Mutating a minibinder against a glycoside hydrolase family 13 N-terminal domain-containing protein

A tryptophan in a target loop, met by two of the starting binder's helices, is the landmark of this site. A second tryptophan and a tyrosine lie on strands at another part of the interface. The target is a glycoside hydrolase family 13 N-terminal domain-containing protein from Bacteroidota, possibly a single domain of it, and the binder has 67 residues and three helices. All structures and binding changes here are computed, and none is confirmed by measurement.

Target sequence: MKNTSEAVVYYDKSNNLNLSISLQNGSEFNHPTYVIWEEDMEGNFVRTIFITKSYASGIYGYRMNSDSSWTSERGESYQPAGLPYWTYKKGLIDGKYLIPNPQHPYVDAYTGATPKSDFIFKTKEENTKNSYRILLEVNQPWDWNKYWNNGKYTDSEAYKHSAQPSVIYSVTINNSDTTFYLNPIGHGDPKGESGKLFTDISTLTTAKNIFKELRIDILK

Starting binder sequence: MENYSADELAKLVKKKLEEKYPDLPDKDLKEVLHMVMQHVYDIEDLTDEDLDEVIENIYKSFMRSIN

Predicted complex (target, then binder):
């Protein structure tokens, strides 16, 4: 019962907003990183809809001085295991699967800070005739469990930050209904070294409870 | 928390950890403190209640990792 606040509503400045994406926070929600995007039915990337601000910029994290004091200055962070499935799906930028960074921030999507409360995002979907997919990838840093523990991959700083790998949710949108729910389809690469989807999510625990419900509503 | 420097926030987190988890060894306290600090850096309008929630969640996660 921690989340009793009003939902945060973001929306595209476009007119004719016909797609509403609602995320209800789960019992394990603790300031995650996430991205929402669209694919066609062949699995080709179409567009990024929303991405959390710190991941889009690659600027986050306090810095600790050598004397163990902390500076208020935020630094660069390179987190390949944060959102690896999306990173590979969006394709190549200058011949690389580029993770957003201060020199190349991700600018092809709406960005915002991770809300503390439930989240609603409204946008315009141009494809009103054919089926398509909406996907979400979420990683909650430092969310260890017994299987995905701090000692599992001691040589991977990316894994140490991501802990339990990202969870990928998906739904097919079509003309059969006006309300749709995303469901988990797998997890991303725990070290961020590929765009592979790992369909066995039985080792995930708290990471599956970051969101209680992920819903899409088609608006008139 | 808006008026706290990062270093002042770290001292507050350390104090909260010591009060809530007095049996936590110093080595583990430093590790949990580090994770809490890196977790809260971009939380807008961080309240004392928000901080307590993050501390508890990170502590529980850390304890799952070592057991």
């Amino acid at each position: 019962m921690k989340n009793t606040s009003e939902a945060v509503v973001y929306y595209d400045k476009s007119n004719n907003l016909n797609l509403s994406i609602s995320l209800q926070n789960g019992s394990e929600f603790n300031h995650p990183t996430y991205v929402i995007w669209e694919e066609d039915m062949e699995g080709n990337f179409v567009r990024t809809i929303f991405i959390t601000k710190s991941y889009a910029s690659g600027i986050y994290g306090y810095r600790m001085n050598s004397d163990s004091s902390w500076t208020s200055e935020r630094g660069e962070s390179y987190q390949p295991a944060g959102l690896p499935y999306w990173t590979y799906k969006k394709g190549l930028i200058d011949g690389k699967y580029l993770i957003p960074n201060p020199q190349h921030p991700y600018v092809d999507a709406y960005t915002g800070a991770t809300p503390k409360s439930d989240f609603i995002f409204k946008t315009k979907e141009e494809n009103t005739k054919n089926s398509y997919r909406i996907l979400l990838e979420v990683n909650q840093p430092w969310d260890w469990n017994k299987y995905w523990n701090n000692g599992k991959y001691t040589d991977s700083e990316a894994y140490k930050h991501s802990a339990q790998p990202s969870v990928i949710y998906s739904v097919t949108i079509n003309n059969s209904d006006t309300t749709f729910y995303l469901n988990p389809i797998g997890h991303g690469d725990p070290k961020g070294e590929s765009g592979k989807l790992f369909t066995d999510i039985s080792t995930l625990t708290t990471a599956k409870n970051i969101f209680k419900e992920l819903r899409i509503d088609i608006l008139k | 928390m808006e008026n706290y420097s990062a270093d002042e926030l770290a001292k507050l987190v350390k104090k909260k950890l010591e009060e809530k988890y007095p049996d936590l060894p110093d080595k583990d306290l430093k590790e949990v403190l580090h994770m809490v600090m890196q977790h809260v850096y971009d939380i807008e309008d961080l309240t004392d209640e928000d901080l307590d929630e993050v501390i508890e969640n990170i502590y529980k996660s850390f304890m799952r990792s070592i057991n």

Each trial mutates the reference, meaning the best binder so far, beginning with the starting design.

Trial 1 puts aspartate in place of Glu44 and alanine in place of Ile58. Glu44, in a loop, touches target Ala113 and makes a backbone hydrogen bond to target Lys116; Ile58, on helix 3, rests against target Trp142. The pair is expected to weaken binding and is dropped. Asp44 only grazes its partners, and Ala58 has no lasting contact. Both side chains may be too short, though their effects cannot be separated.

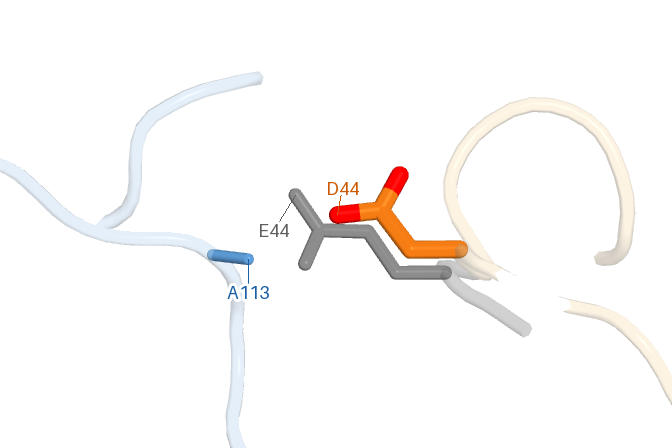
Aspartate in place of Glu44 near target Ala113, with the old side chain gray, the new one orange and the target blue. The close-ups each come from a single predicted structure, whose polar contacts are dashed; the description keeps to bonds found in a majority of the models.

Trial 2 puts glycine in place of Tyr41 and aspartate in place of Glu53. Tyr41, on helix 2, lies against target Tyr60, Gly61, Tyr62 and Arg74; Glu53, on helix 3, has no steady partner. The model expects binding to rise, and this becomes the reference. Gly41 keeps only a backbone hydrogen bond to Arg74, and Asp53 stays free. Binder Asp42 now reaches target Tyr60 but loses its hydrogen bond to target His31. Removing the ring may let helix 2 settle better, although neither mutation is tested alone.

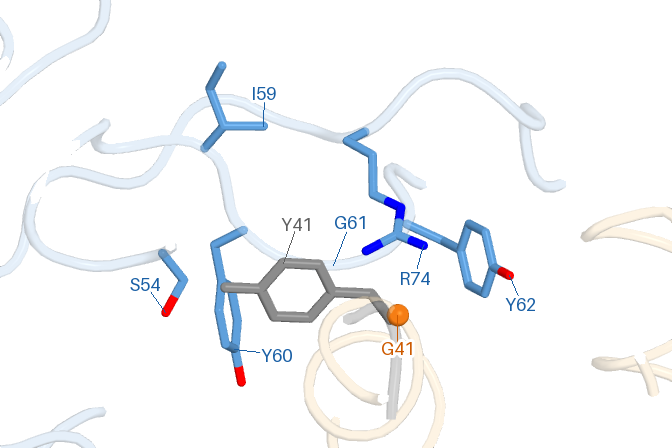
Glycine in place of Tyr41, with target Tyr60, Gly61, Tyr62 and Arg74.

Trial 3 puts phenylalanine in place of Asp7 and tryptophan in place of Gln38. Asp7, on helix 1, touches target Ser69 and hydrogen-bonds to the backbone of target Trp70; Gln38, on helix 2, meets target Tyr60 and Trp142. In the prediction the change seems to hurt, so the reference stands. Phe7, unable to make that bond, finds no stable contact, while Trp38 trades Trp142 for target His161. Either loss could be responsible.

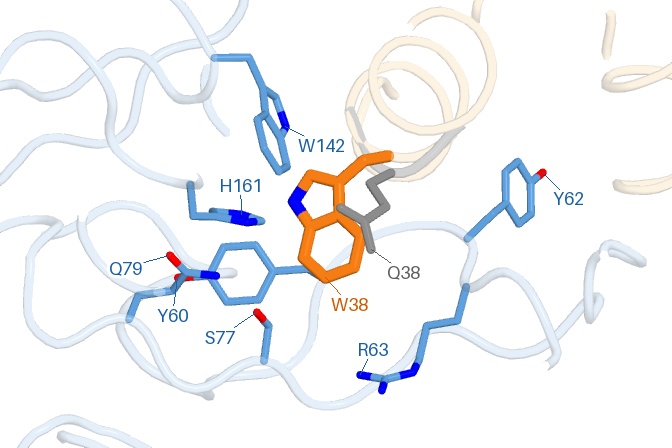
Tryptophan in place of Gln38, with target Tyr60, Trp142 and His161.

Trial 4 puts glutamine in place of Ala6, on helix 1, and alanine in place of Met37, on helix 2. Both original residues sit against target Tyr62 and Trp70, and Ala6 also meets target Thr71. The mutations are expected to weaken binding and are not kept. Both rings stay in contact and Ala37 adds a backbone hydrogen bond to Tyr62, but binder Asp7 loses its bond to Trp70. Redistributing bulk here may shift the helices unfavorably.

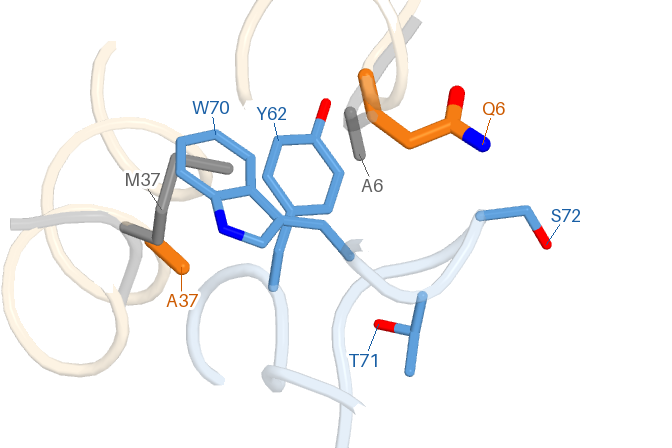
Glutamine in place of Ala6 and alanine in place of Met37, with target Tyr62, Trp70, Thr71 and Ser72.

Trial 5 puts phenylalanine in place of Asn57, a helix 3 residue that touches only target Asn30. For this mutation the model expects binding to rise, and it joins the reference. Phe57 keeps Asn30 and extends to target Gln140 and Asp143, while binder Ile58 comes back against target Trp142. The broad ring probably covers loop surface that asparagine cannot span.

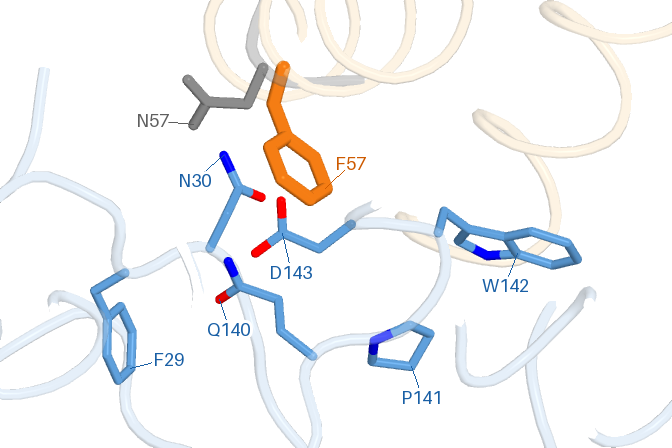
Phenylalanine in place of Asn57, with target Asn30, Gln140, Trp142 and Asp143.

Trial 6 puts asparagine in place of Asp7 and tyrosine in place of Phe62. Asp7 engages target Ser69 and the Trp70 backbone; Phe62, on helix 3, just brushes target Trp144. The change seems to do nothing to predicted binding, and the reference stays. Asn7 preserves the hydrogen bond to Trp70, and Tyr62 remains peripheral. Position 7 apparently does not need a charge.

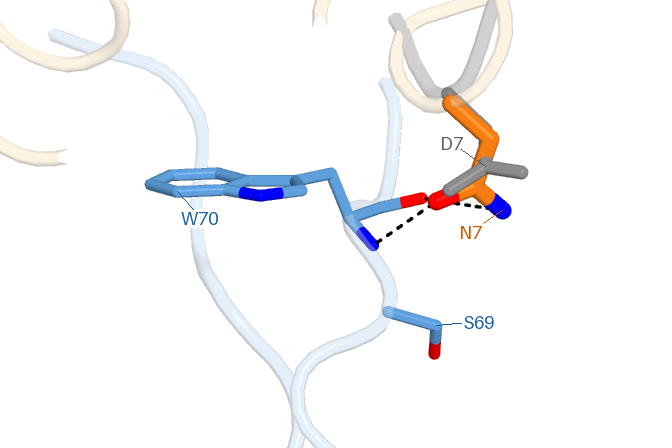
Asparagine in place of Asp7, with target Ser69 and Trp70.

Trial 7 tests tyrosine in place of Phe62 alone, at the fringe of target Trp144. It is expected to leave binding about as is and is not adopted. Tyr62 only skims target Trp144 and Asn150, so the added hydroxyl likely has little to engage.

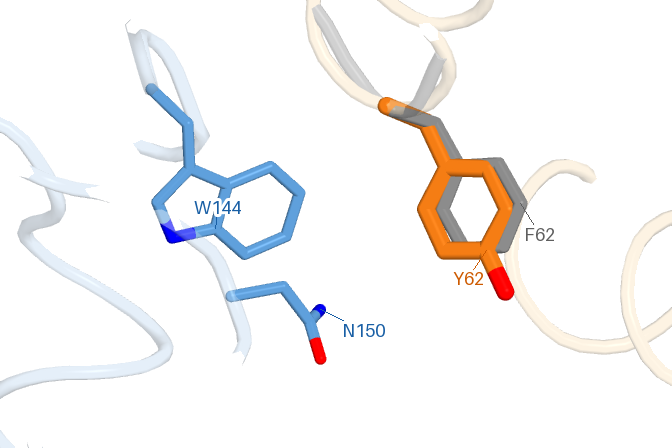
Tyrosine in place of Phe62, with target Trp144 and Asn150.

Trial 8 puts asparagine in place of Asp50, which forms a salt bridge from helix 3 to target Lys116. The model expects binding to hold, and the reference keeps aspartate. Asn50 lies against the lysine and hydrogen-bonds to it, suggesting that a neutral polar partner serves about as well.

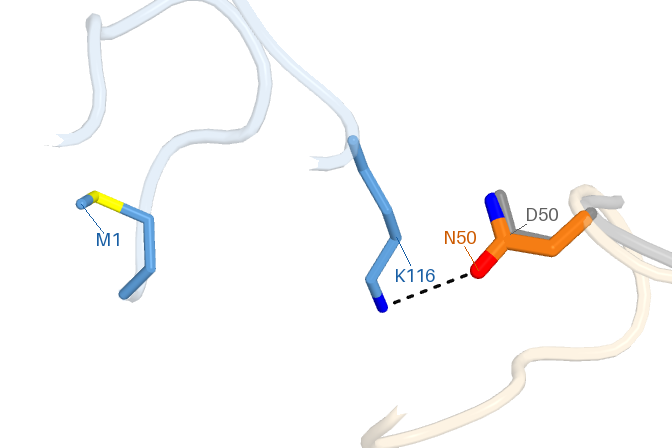
Asparagine in place of Asp50, with target Met1 and Lys116.

Trial 9 puts glutamate in place of Asp53 and valine in place of Phe57. Asp53 grazes target Lys2 and Asn30, while Phe57 covers target Asn30, Gln140 and Asp143. As modelled, the change seems to hurt and is discarded. Glu53 reaches target Met1, but Val57 retains only Asn30, and binder Ile58 leaves target Trp142. Loss of the ring is the likelier cause given trial 5, though position 53 may contribute.

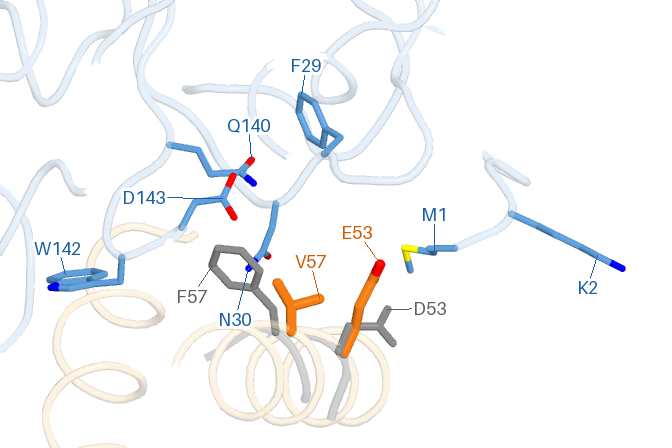
Valine in place of Phe57 and glutamate in place of Asp53, with target Met1, Asn30, Gln140 and Asp143.

Trial 10 puts isoleucine in place of Ser65, which meets target Trp144, Asn149 and Asn150 near the end of helix 3. This is expected to leave binding much the same, so serine stays. Ile65 touches the same residues, and its extra nonpolar bulk apparently finds nothing more to bury.

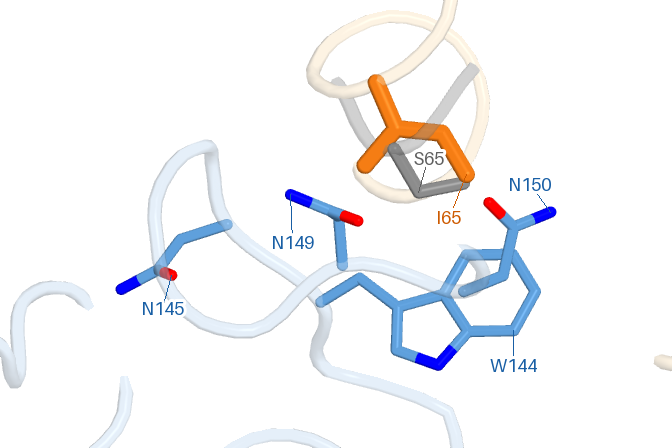
Isoleucine in place of Ser65, with target Trp144, Asn149 and Asn150.

Trial 11 puts glutamate in place of Gln38, which in this reference hydrogen-bonds to the backbone of target Tyr62 and touches target Trp142. The model expects binding to hold, leaving the reference unchanged. Glu38 keeps Trp142 and exchanges the hydrogen bond for a salt bridge with target Arg63, while binder Ala6 loses target Thr71 and Ser72. The gain and losses may cancel.

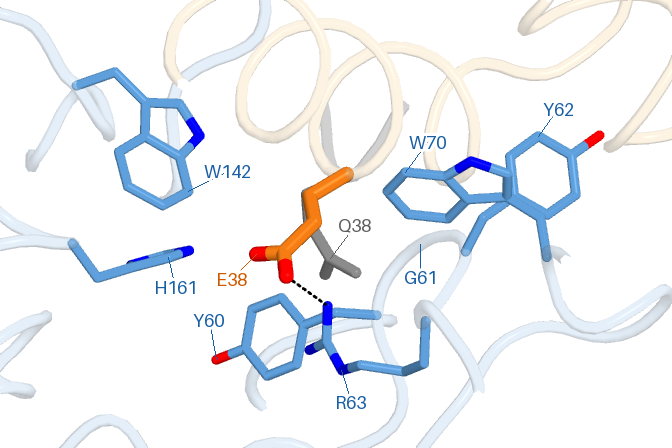
Glutamate in place of Gln38, with target Tyr62, Arg63 and Trp142.

Trial 12 puts tyrosine in place of His34, which rests on target Met64 and Trp70 from helix 2. The change seems to make no real difference to computed binding and is not kept. Tyr34 has the same neighbors, so either flat ring probably fits.

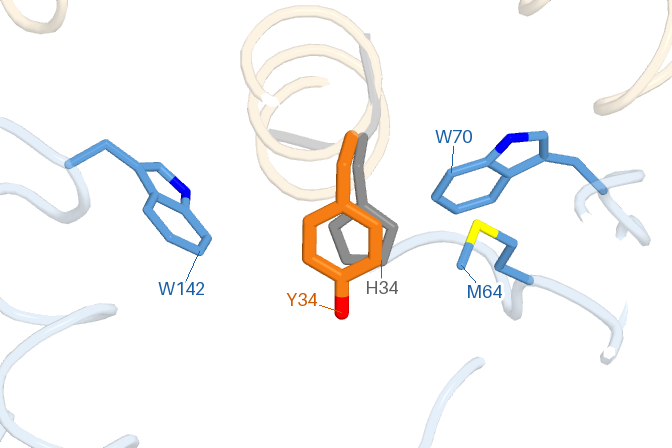
Tyrosine in place of His34, with target Met64, Trp70 and Trp142.

Trial 13 puts asparagine in place of Asp42, which ends helix 2, touches target His31 and Tyr60, and hydrogen-bonds to target Ser54. The mutation is expected to leave binding about as is, and aspartate remains. Asn42 gives up Ser54 but hydrogen-bonds to the backbone of target Gly61 and, through its own backbone, to His31. This looks like an even exchange.

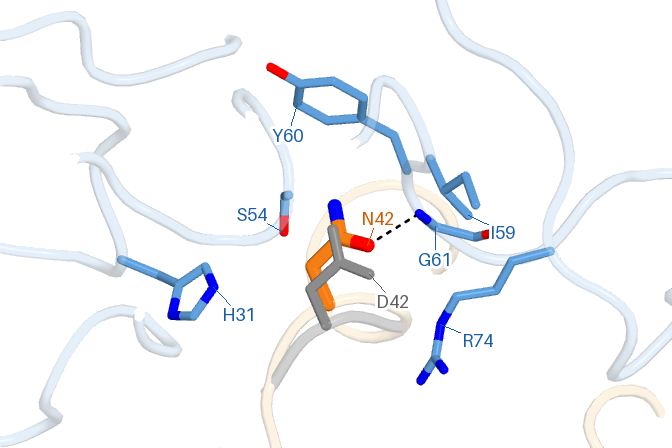
Asparagine in place of Asp42, with target His31, Ser54, Tyr60 and Gly61.

Trial 14 puts leucine in place of Ala10 and isoleucine in place of Phe57. Ala10, on helix 1, sits against target Trp70, and Phe57 spans target Asn30, Gln140 and Asp143. The model expects binding to fall sharply, and both are dropped. Ile57, like valine, keeps only Asn30, and binder Ile58 again loses target Trp142. Leu10 still touches Trp70, but binder Ala6 loses its backbone hydrogen bond to target Ser72. Crowding at helix 1 may compound the missing ring, though neither effect is isolated.

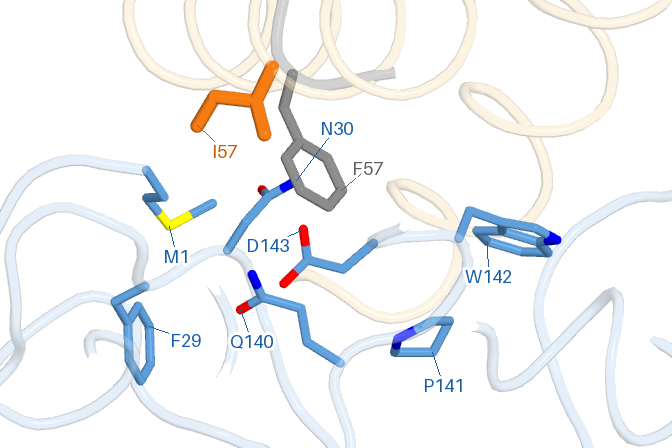
Isoleucine in place of Phe57, with target Asn30, Gln140, Trp142 and Asp143.

Trial 15 puts glutamate in place of Asp7, the partner of target Ser69 and the Trp70 backbone. The change seems to do little in the prediction, so the reference stands. Glu7 keeps both interactions, which probably explains the tolerance. New contacts elsewhere with target Met1 bring no evident benefit.

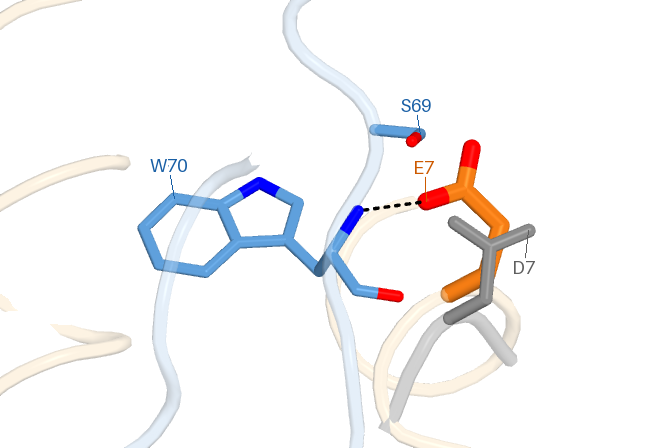
Glutamate in place of Asp7, with target Ser69 and Trp70.

Trial 16 puts glutamate in place of Asp50 and aspartate in place of Ser61. Asp50 pairs with target Lys116, while Ser61, on helix 3, hydrogen-bonds to the backbone of target Trp142 and Trp144. The mutations are expected to weaken binding greatly and are discarded. Glu50 keeps its salt bridge. Asp61 loses the serine's hydrogen bonds and sets a negative charge beside target Asp143, whose salt bridge with binder Arg64 disappears. Repulsion and lost bonds are the likely cause, although Asp61 is not tested alone.

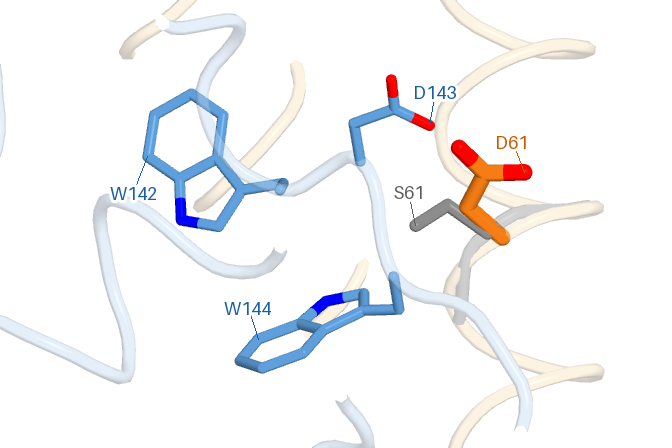
Aspartate in place of Ser61, with target Trp142, Asp143 and Trp144.

The best design is the reference from trial 5, with glycine in place of Tyr41, aspartate in place of Glu53 and phenylalanine in place of Asn57. It is predicted to bind far better than the start, and its interface is modelled with confidence.

Final binder sequence: MENYSADELAKLVKKKLEEKYPDLPDKDLKEVLHMVMQHVGDIEDLTDEDLDDVIEFIYKSFMRSIN

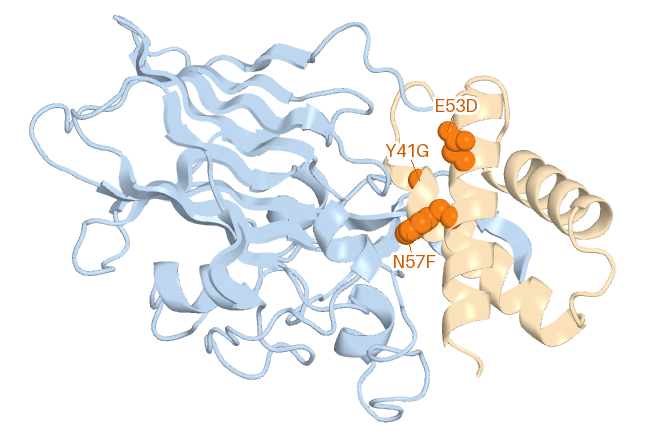
The final complex, with the target pale blue, the binder pale orange and side chains that differ from the start as orange spheres.

Around the target's Trp142 loop, the predictions favor phenylalanine at binder position 57, the only mutation that helps in isolation; designs with asparagine, valine or isoleucine there cover less and fare worse. On the evidence of paired mutations, they also favor keeping nonpolar Ile58 against Trp142 and small, hydrogen-bonding Ser61 at the loop backbone, with no acid at position 61 to face target Asp143.

Against target Tyr62 and Trp70, they favor keeping the binder's small Ala6 and Ala10, its longer Met37, and a hydrogen-bonding side chain at position 7, whether aspartate, asparagine or glutamate. Binder position 38 accepts glutamine or glutamate, while large aromatics at 7 and 38 together are disfavored. Glycine at 41 is preferred to tyrosine, at least alongside Asp53.

Binder positions 42 and 50, facing target His31 and Lys116 respectively, take either aspartate or asparagine. The substitutions tried at 34, 62 and 65 are likewise tolerated, with no predicted gain.